# Side-chain swaps in a minibinder against a Cohnella N-acetyltransferase

The target is a GNAT family N-acetyltransferase from Cohnella.

Target sequence: MIRWRQPRDDNGIVRLVKTQLVPLSPWQHPRDSRLHTQITQRIRKGATLVVAQSRRSEPIGFLHMEFRYKTLFIDLLAVDSRYQNMHWGTELMARAEQYGRKKGCMMSHVFVDDNNDRALRFYHRLGYRTVRVIPDLKVIELAKPLFDA

Starting binder sequence: MTKEEFIKEAERVAKEIKEKNYNEDEAAEALVKLFRKAFESGNPKEFAKFLLKHEKELAKIDGPIFWYIEQKFLPYL

Here is the predicted structure of the unmutated complex.
């Protein structure tokens, strides 16, 4: 069900970004002809988890993450709208946090568009807290410690 | 703001951050304002070039905000 990205997943990941993330973005246009290259280049850094119904099925969700400063950054998280009530976002986040702990990360950070209340509630339920509001970027920075002190 | 005016302003901001020893919050505020100027003036490519030119110095003082801004501007390179 959840597995590491393979190159064959990239077209499906681009589709998920175009359908689930770009429509909510103030900075991106869904018909930009360069989106495929931009997204595929972006996900080659760091690590990407994929949700698929079977080994050969196209992705129904994904999470892309990067690591800097002993910090896990949740870069992109999208789940196909037809599958959003099946807890895949929570499962993807749990796997990413586990991997971040394995890599020695102390904190997890995510930046959420300030108009995306659904995502803000989602991350809050997972234990993320607001650490910075950045109106000029139209974004809120959320963070969660990865260790039980 | 023209392309050349933006480049001069960006270099002034980089010099200010370094010479005044801005902390993480001060540097983040300066970079966020410069980001806004880049988008409003139609100079996102020049801001991306600025970030690359000063990458090592900026990464020392503003990790999370610098990371976020970098992700938004990578497509312009």
């Amino acid at each position: 069900m959840i597995r590491w990205r393979q190159p064959r997943d990239d077209n499906g990941i681009v589709r998920l970004v175009k359908t689930q993330l770009v429509p909510l973005s103030p900075w991106q246009h869904p018909r930009d002809s360069r989106l495929h290259t931009q997204i595929t280049q972006r996900i080659r850094k760091g690590a990407t988890l994929v949700v698929a119904q079977s080994r050969r099925s196209e992705p129904i969700g994904f999470l892309h993450m990067e690591f800097r400063y002993k910090t896990l950054f949740i870069d992109l998280l999208a789940v196909d709208s037809r599958y959003q009530n099946m807890h895949w976002g929570t499962e993807l986040m749990a796997r990413a946090e586990q991997y971040g702990r394995k890599k020695g990360c102390m904190m997890s950070h995510v930046f959420v568009d300030d108009n995306n209340d659904r995502a803000l509630r989602f991350y809050h339920r997972l234990g993320y807290r607001t650490v910075r509001v950045i109106p000029d970027l139209k974004v809120i920075e959320l963070a969660k410690p990865l260790f039980d002190a | 703001m023209t392309k050349e005016e933006f480049i001069k302003e960006a270099e002034r901001v980089a010099k200010e951050i370094k010479e005044k020893n801005y902390n993480e919050d001060e540097a983040a505020e300066a970079l966020v304002k410069l980001f806004r100027k880049a988008f409003e003036s139609g100079n996102p490519k020049e801001f991306a070039k600025f970030l690359l030119k000063h990458e090592k110095e900026l990464a020392k003082i503003d990790g999370p905000i610098f990371w976020y801004i970098e992700q938004k501007f990578l497509p312009y390179l």

All structures here are generated by a model, and every effect on binding is predicted from them rather than measured.

## Trial 1: F39R

The binder's Phe39, in helix 2, rests against the target's Trp27. What happens when it becomes arginine?

Binding is expected to stay about the same, so the starting sequence remains the working design. Arg39 still meets Trp27 and hydrogen-bonds to the backbone of target Asp136, while binder Gln71 gains a hydrogen bond to target Arg42. Repulsion between Arg39 and the target's nearby Lys138 may offset these gains.

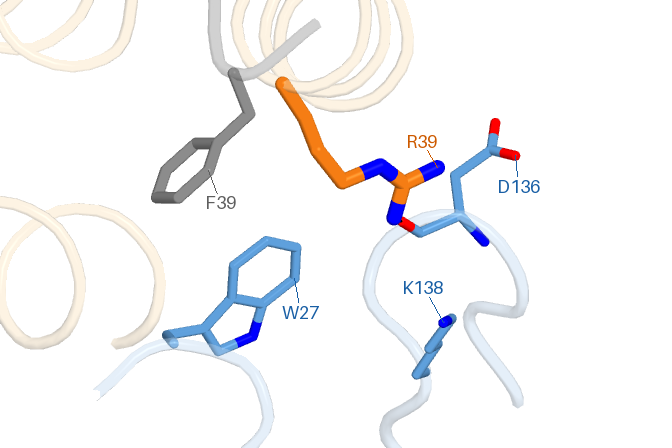
F39R, with the old side chain in gray, the new one in orange, and target Trp27, Asp136 and Lys138 in blue. Only one of the repeated predictions is pictured each time, with dashes for its possible hydrogen bonds; the text counts only contacts that most of the models share.

## Trial 2: D25E

Asp25, in the binder's helix 2, only grazes target Arg132. Does the longer glutamate make a difference?

No real change in binding is expected, and the swap is set aside. Glu25 stays just as loosely associated with Arg132, so the extra reach yields no salt bridge.

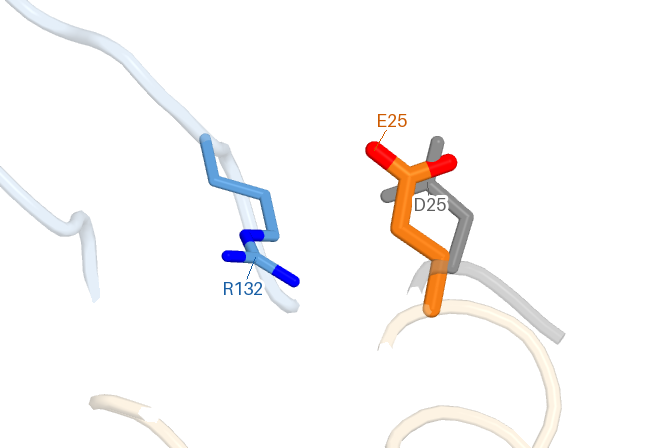
D25E beside the target's Arg132.

## Trial 3: K33R

Binder Lys33, also in helix 2, makes faint contact with target Asp136. How does arginine compare?

The variant is expected to be about as strong a binder as the working design, which keeps its lysine. Arg33 finds no lasting partner on the target, suggesting that this position contributes little. Elsewhere, binder Trp67 settles against target Glu66.

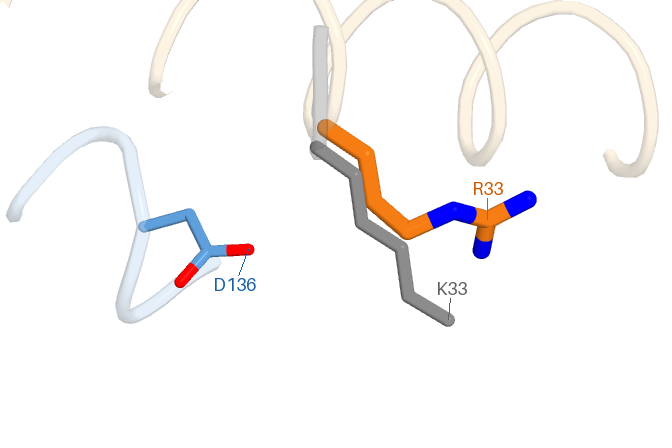
K33R shown with target Asp136.

## Trial 4: V32A+F66I

The binder's Val32, in helix 2, sits against target Ile134, Asp136 and Leu137, while its Phe66, in helix 4, has no consistent target contact. What follows from shrinking them to alanine and isoleucine?

The result is expected to be a stronger binder and becomes the working design. Ala32 keeps only Leu137, but binder Ala59 now meets target Tyr69, and binder Asp62 forms a salt bridge with target Arg132. Binder Ile65 moves from Arg132 and Ile134 to Leu137. Less bulk may let the helices seat differently, though neither swap can be credited alone.

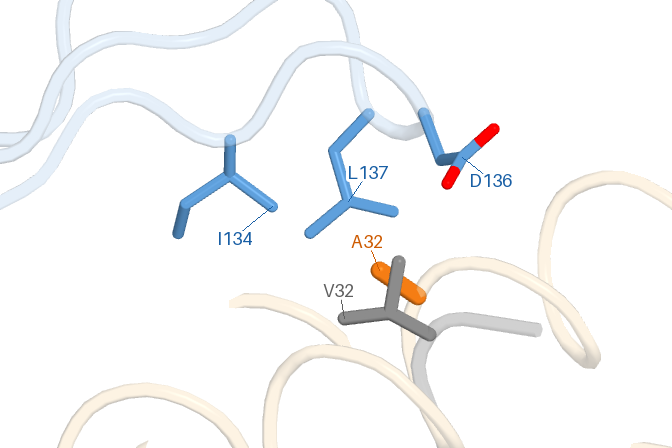
V32A with target Ile134, Asp136 and Leu137.

## Trial 5: A59M+Y68M

Binder Ala59, in helix 3, touches target Tyr69, and binder Tyr68, in helix 4, lies against target Phe111, Leu137 and Val139. What if both become methionine?

A weaker binder is expected, and neither swap is kept. Met59 merely brushes target Arg68 and Tyr69, and Met68 loses Val139. The salt bridge to target Arg132 passes from binder Asp62 to Asp25. A flexible chain may cover the hydrophobic patch less well than a ring, but either swap could be responsible.

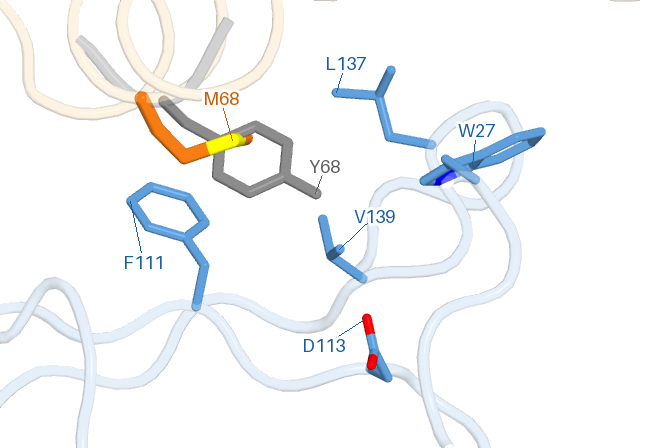
Y68M among target residues including Phe111, Leu137 and Val139.

## Trial 6: A59W+E70D

Binder Ala59 contacts target Tyr69, and binder Glu70, in helix 4, forms a salt bridge with target Arg68. How do tryptophan at 59 and aspartate at 70 fare?

Together they are expected to make a weaker binder, so the working design stands. Trp59 lies against both Arg68 and Tyr69, but the shorter Asp70 no longer makes the salt bridge. The cost could come from that loss, from bulk at 59, or from both.

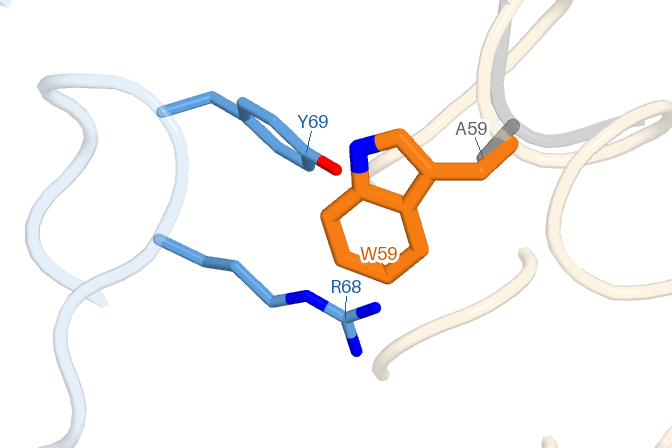
A59W next to target Arg68 and Tyr69.

## Trial 7: A32Y

The binder's Ala32 touches target Leu137. What does a tyrosine do here?

This variant is expected to be a far weaker binder, and alanine stays. The model cannot place the binder reliably, so no new contacts can be described. A plausible inference is that the ring is too large for the space between helix 2 and the target.

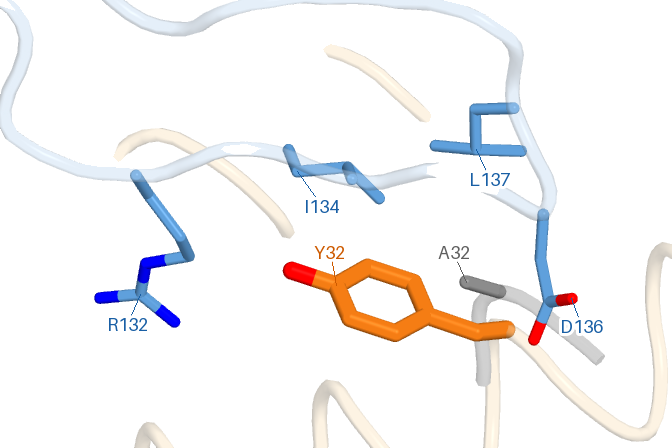
A32Y with target Arg132, Ile134, Asp136 and Leu137.

## Trial 8: D62N

Asp62, in a binder loop, forms a salt bridge with target Arg132. What is the effect of asparagine, similar in shape but uncharged?

The design is expected to be a far stronger binder, and D62N is carried forward. Asn62 hardly contacts Arg132, which instead forms salt bridges with binder Glu24 and Asp25. Binder Ile65 loosens from target Leu137. Removing the loop's charge probably frees the arginine for a more favorable pairing with helix 2.

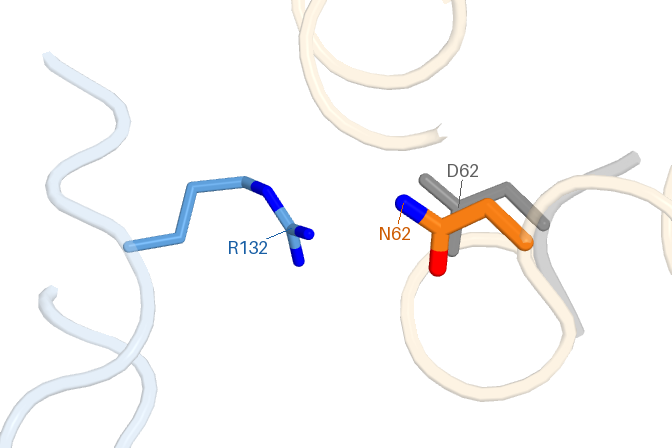
D62N alongside target Arg132.

## Trial 9: P64L+Y68F

In binder helix 4, Pro64 nestles against target Phe73, His109 and Phe111, and Tyr68 against target Phe111, Leu137 and Val139. What comes of swapping them for leucine and phenylalanine?

A much weaker binder is expected, and the pair is dropped. Both new residues keep the same partners, but the binder shifts. Its Trp67 loses a hydrogen bond to target Glu66 and contact with target Asp75, and its Asn62 replaces Ala59 at target Tyr69. The bulkier leucine may displace the helix, although this trial alone cannot separate the swaps.

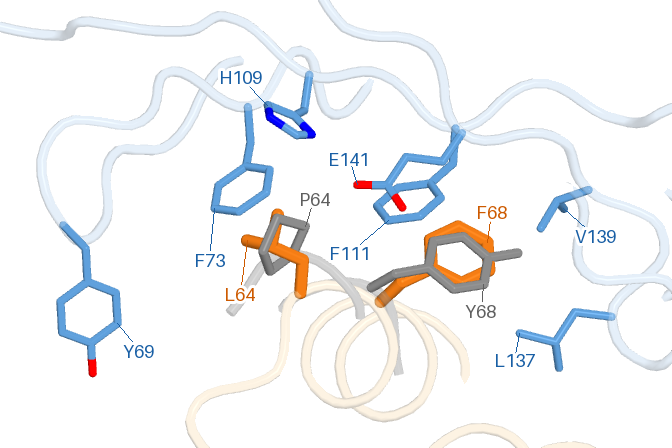
P64L+Y68F with target residues including Phe73, His109, Phe111, Leu137 and Val139.

## Trial 10: I65Y+K72Y

Also in binder helix 4, Ile65 skims target Phe111, Ile134 and Leu137, and Lys72 lightly touches target Ser25. How does the design respond to tyrosine at both positions?

It is expected to be a far weaker binder, leaving the working design unchanged. Tyr65 presses against Ile134 and Leu137, and Tyr72 against target Trp27 and Gln28, but binder Pro64 loses Phe111. Binder Glu29 also comes near the like charge of target Asp136. The rings may gain their contacts at the expense of the surrounding fit.

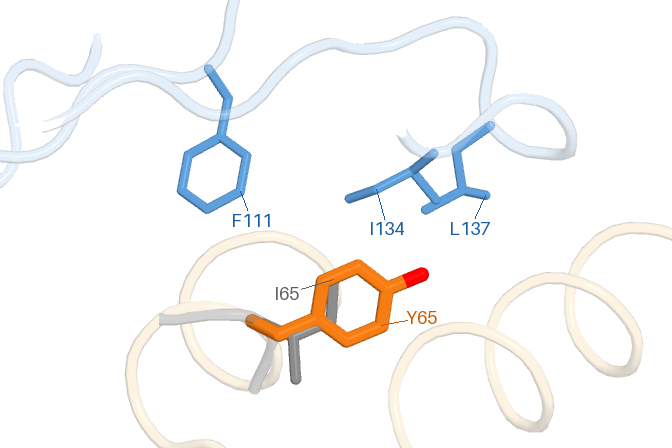
I65Y, one swap of the pair, with target Phe111, Ile134 and Leu137.

## Trial 11: I65Y

What if binder Ile65, with its light contact to target Phe111, Ile134 and Leu137, is the only residue to become tyrosine?

Again a far weaker binder is expected, so isoleucine remains. Tyr65 lies against Ile134 and Leu137 as before, and the contacts do not explain the loss, though crowding is possible. This swap is harmful by itself, while the effect of K72Y stays unknown.

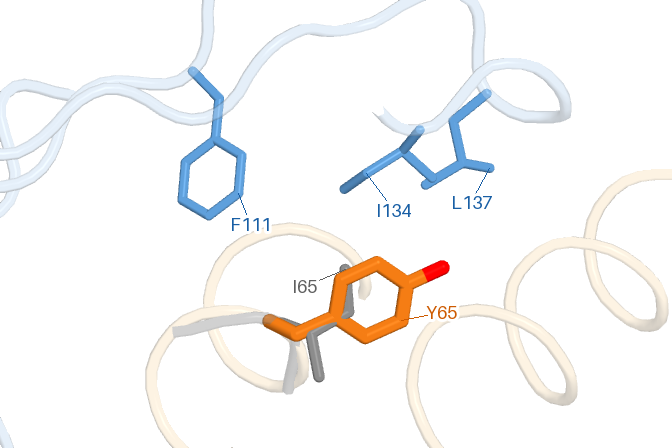
I65Y alone, with target Phe111, Ile134 and Leu137.

## Trial 12: A59L

Binder Ala59 sits against the ring of target Tyr69. How does leucine, with more hydrophobic surface, perform?

The swap is expected to give a much weaker binder and is not kept. Leu59 still contacts Tyr69, but binder Pro64 loses target His109. Bulk here may lever the neighboring helix out of place, which would also fit the paired trials with methionine and tryptophan.

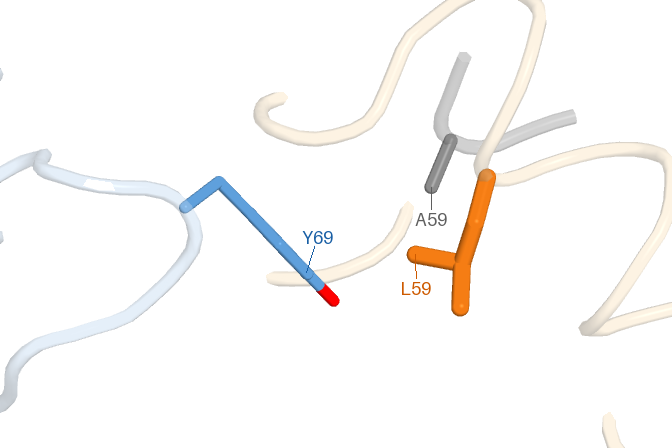
A59L beside target Tyr69.

## Trial 13: F35A

Phe35, in binder helix 2, contacts target Trp27 and Leu137. What happens when it is cut back to alanine?

A stronger binder is expected, and F35A joins the working design. Ala35 has only slight contact with Leu137, but binder Ile69 now reaches that residue. Removing the ring may give helix 4 room to settle against the target.

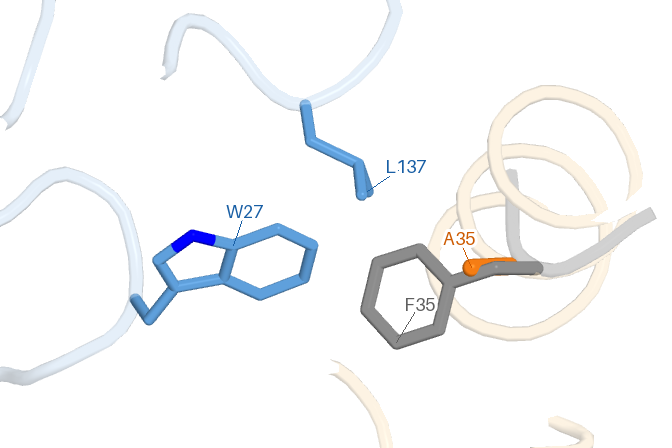
F35A with target Trp27 and Leu137.

## Trial 14: Y68F

Binder Tyr68 covers target Phe111, Leu137 and Val139. Does removing its hydroxyl matter?

The variant is expected to be neither a stronger nor a weaker binder, and tyrosine stays. Phe68 keeps the same partners, so the ring seems to do the work. Elsewhere, binder Glu55 gains a salt bridge with target Arg68, and binder Pro75 leaves target Gln38. The result points to P64L as the likelier problem in trial 9, although the working design has since changed.

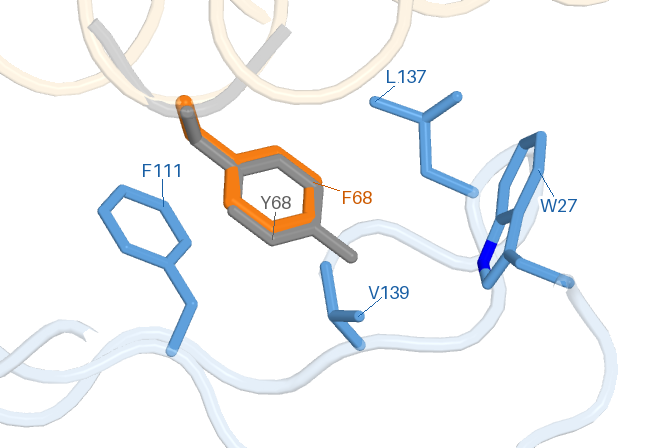
Y68F amid target Trp27, Phe111, Leu137 and Val139.

## Trial 15: F39I+W67F

Binder Phe39 touches target Trp27. Binder Trp67, in helix 4, hydrogen-bonds to target Glu66 and rests against target Phe73, Asp75 and Phe111. What do isoleucine at 39 and phenylalanine at 67 bring?

They are expected to produce a far weaker binder and are discarded. Ile39 retains Trp27. Phe67 contacts target Glu66, Arg68 and Phe73, but loses Asp75 and Phe111 and has no ring NH to donate a hydrogen bond. Losing tryptophan is the likelier cause, though neither swap is tested alone.

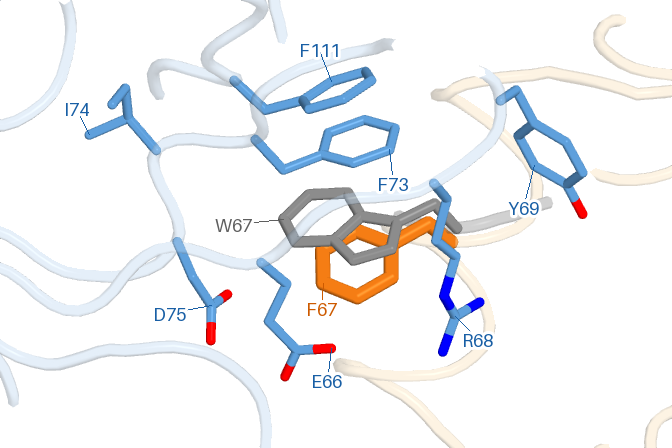
W67F with target residues including Glu66, Arg68, Phe73, Asp75 and Phe111.

## Trial 16: E24V

Glu24, in binder helix 2, forms a salt bridge with target Arg132. What changes with valine in its place?

The design is expected to be a weaker binder, so glutamate is retained. Val24 scarcely reaches Arg132 and cannot pair with its charge. A new hydrogen bond from binder Tyr76 to the backbone of target Trp27 apparently does not compensate.

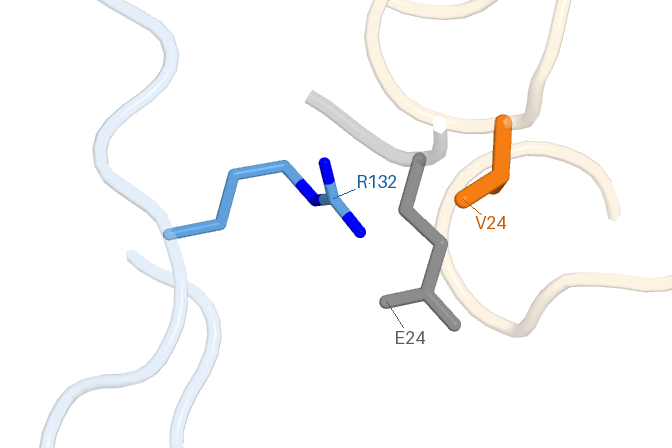
E24V near target Arg132.

## Trial 17: R36S

Binder Arg36, in helix 2, lies along target Asp136 and forms a salt bridge with it. How does serine compare?

A far weaker binder is expected, and arginine stays. Ser36 still touches Asp136, but the salt bridge is gone, which suggests that the charge pairing matters more than contact alone.

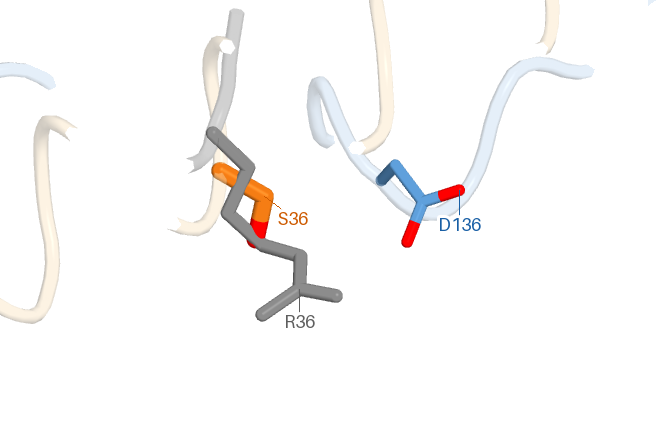
R36S shown with target Asp136.

## Trial 18: A35L

Binder Ala35 makes only glancing contact with target Leu137. What results from enlarging it to leucine?

This is expected to be a weaker binder, and the working design keeps alanine. Leu35 makes fuller contact with Leu137, while binder Ile69 loses it. As with phenylalanine, a large residue at 35 seems to compete with Ile69 for the same surface.

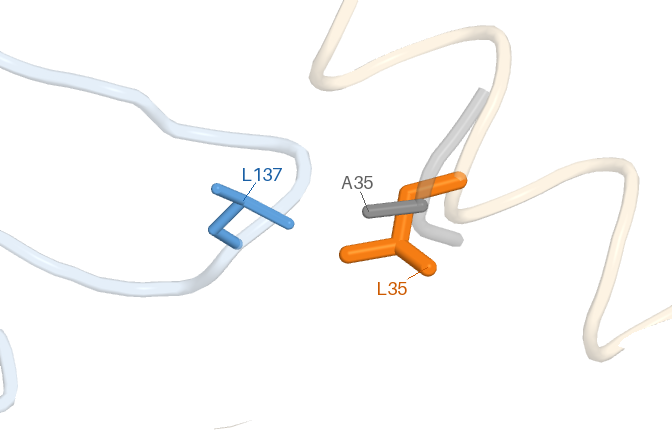
A35L beside target Leu137.

## The resulting design: V32A+F35A+D62N+F66I

The best design of the series is expected to be a far stronger binder than the start, and its interface is predicted with confidence.

Its sequence: MTKEEFIKEAERVAKEIKEKNYNEDEAAEALAKLARKAFESGNPKEFAKFLLKHEKELAKINGPIIWYIEQKFLPYL

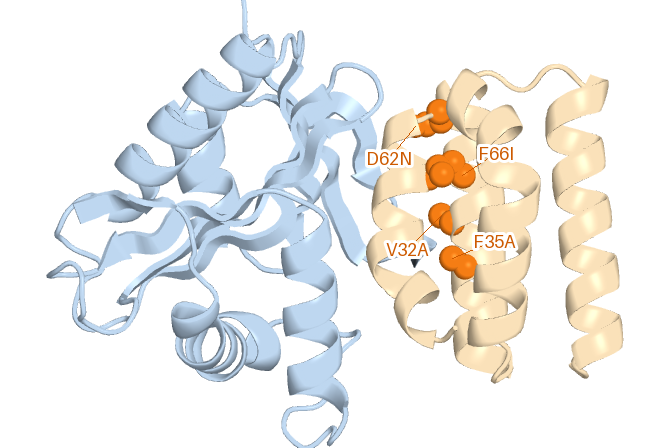
The whole final complex, with the target in pale blue, the binder in pale orange and the side chains that differ from the start as orange spheres.

## What this target wants from a binder

The predictions favor a largely hydrophobic center on binder helix 4. Compact Pro64 fits against target Phe73, His109 and Phe111, and Trp67 supplies both a broad ring and a hydrogen bond to target Glu66. Either tyrosine or phenylalanine at binder position 68 covers target Phe111, Leu137 and Val139, with binder Ile69 also reaching Leu137.

Around that center, they favor well-placed opposite charges: binder Arg36 for target Asp136, and binder Glu24 and Asp25 for target Arg132, with a neutral asparagine at binder position 62. Binder Glu70 pairs with target Arg68, though its value is not tested alone.

The predictions also favor alanine at binder positions 32, 35 and 59, and isoleucine over tyrosine at 65. The changes to avoid are added bulk at those positions, a competing acid at 62, and loss of the charge at 24 or 36. A larger side chain can gain contacts on this target and still be expected to give a weaker binder.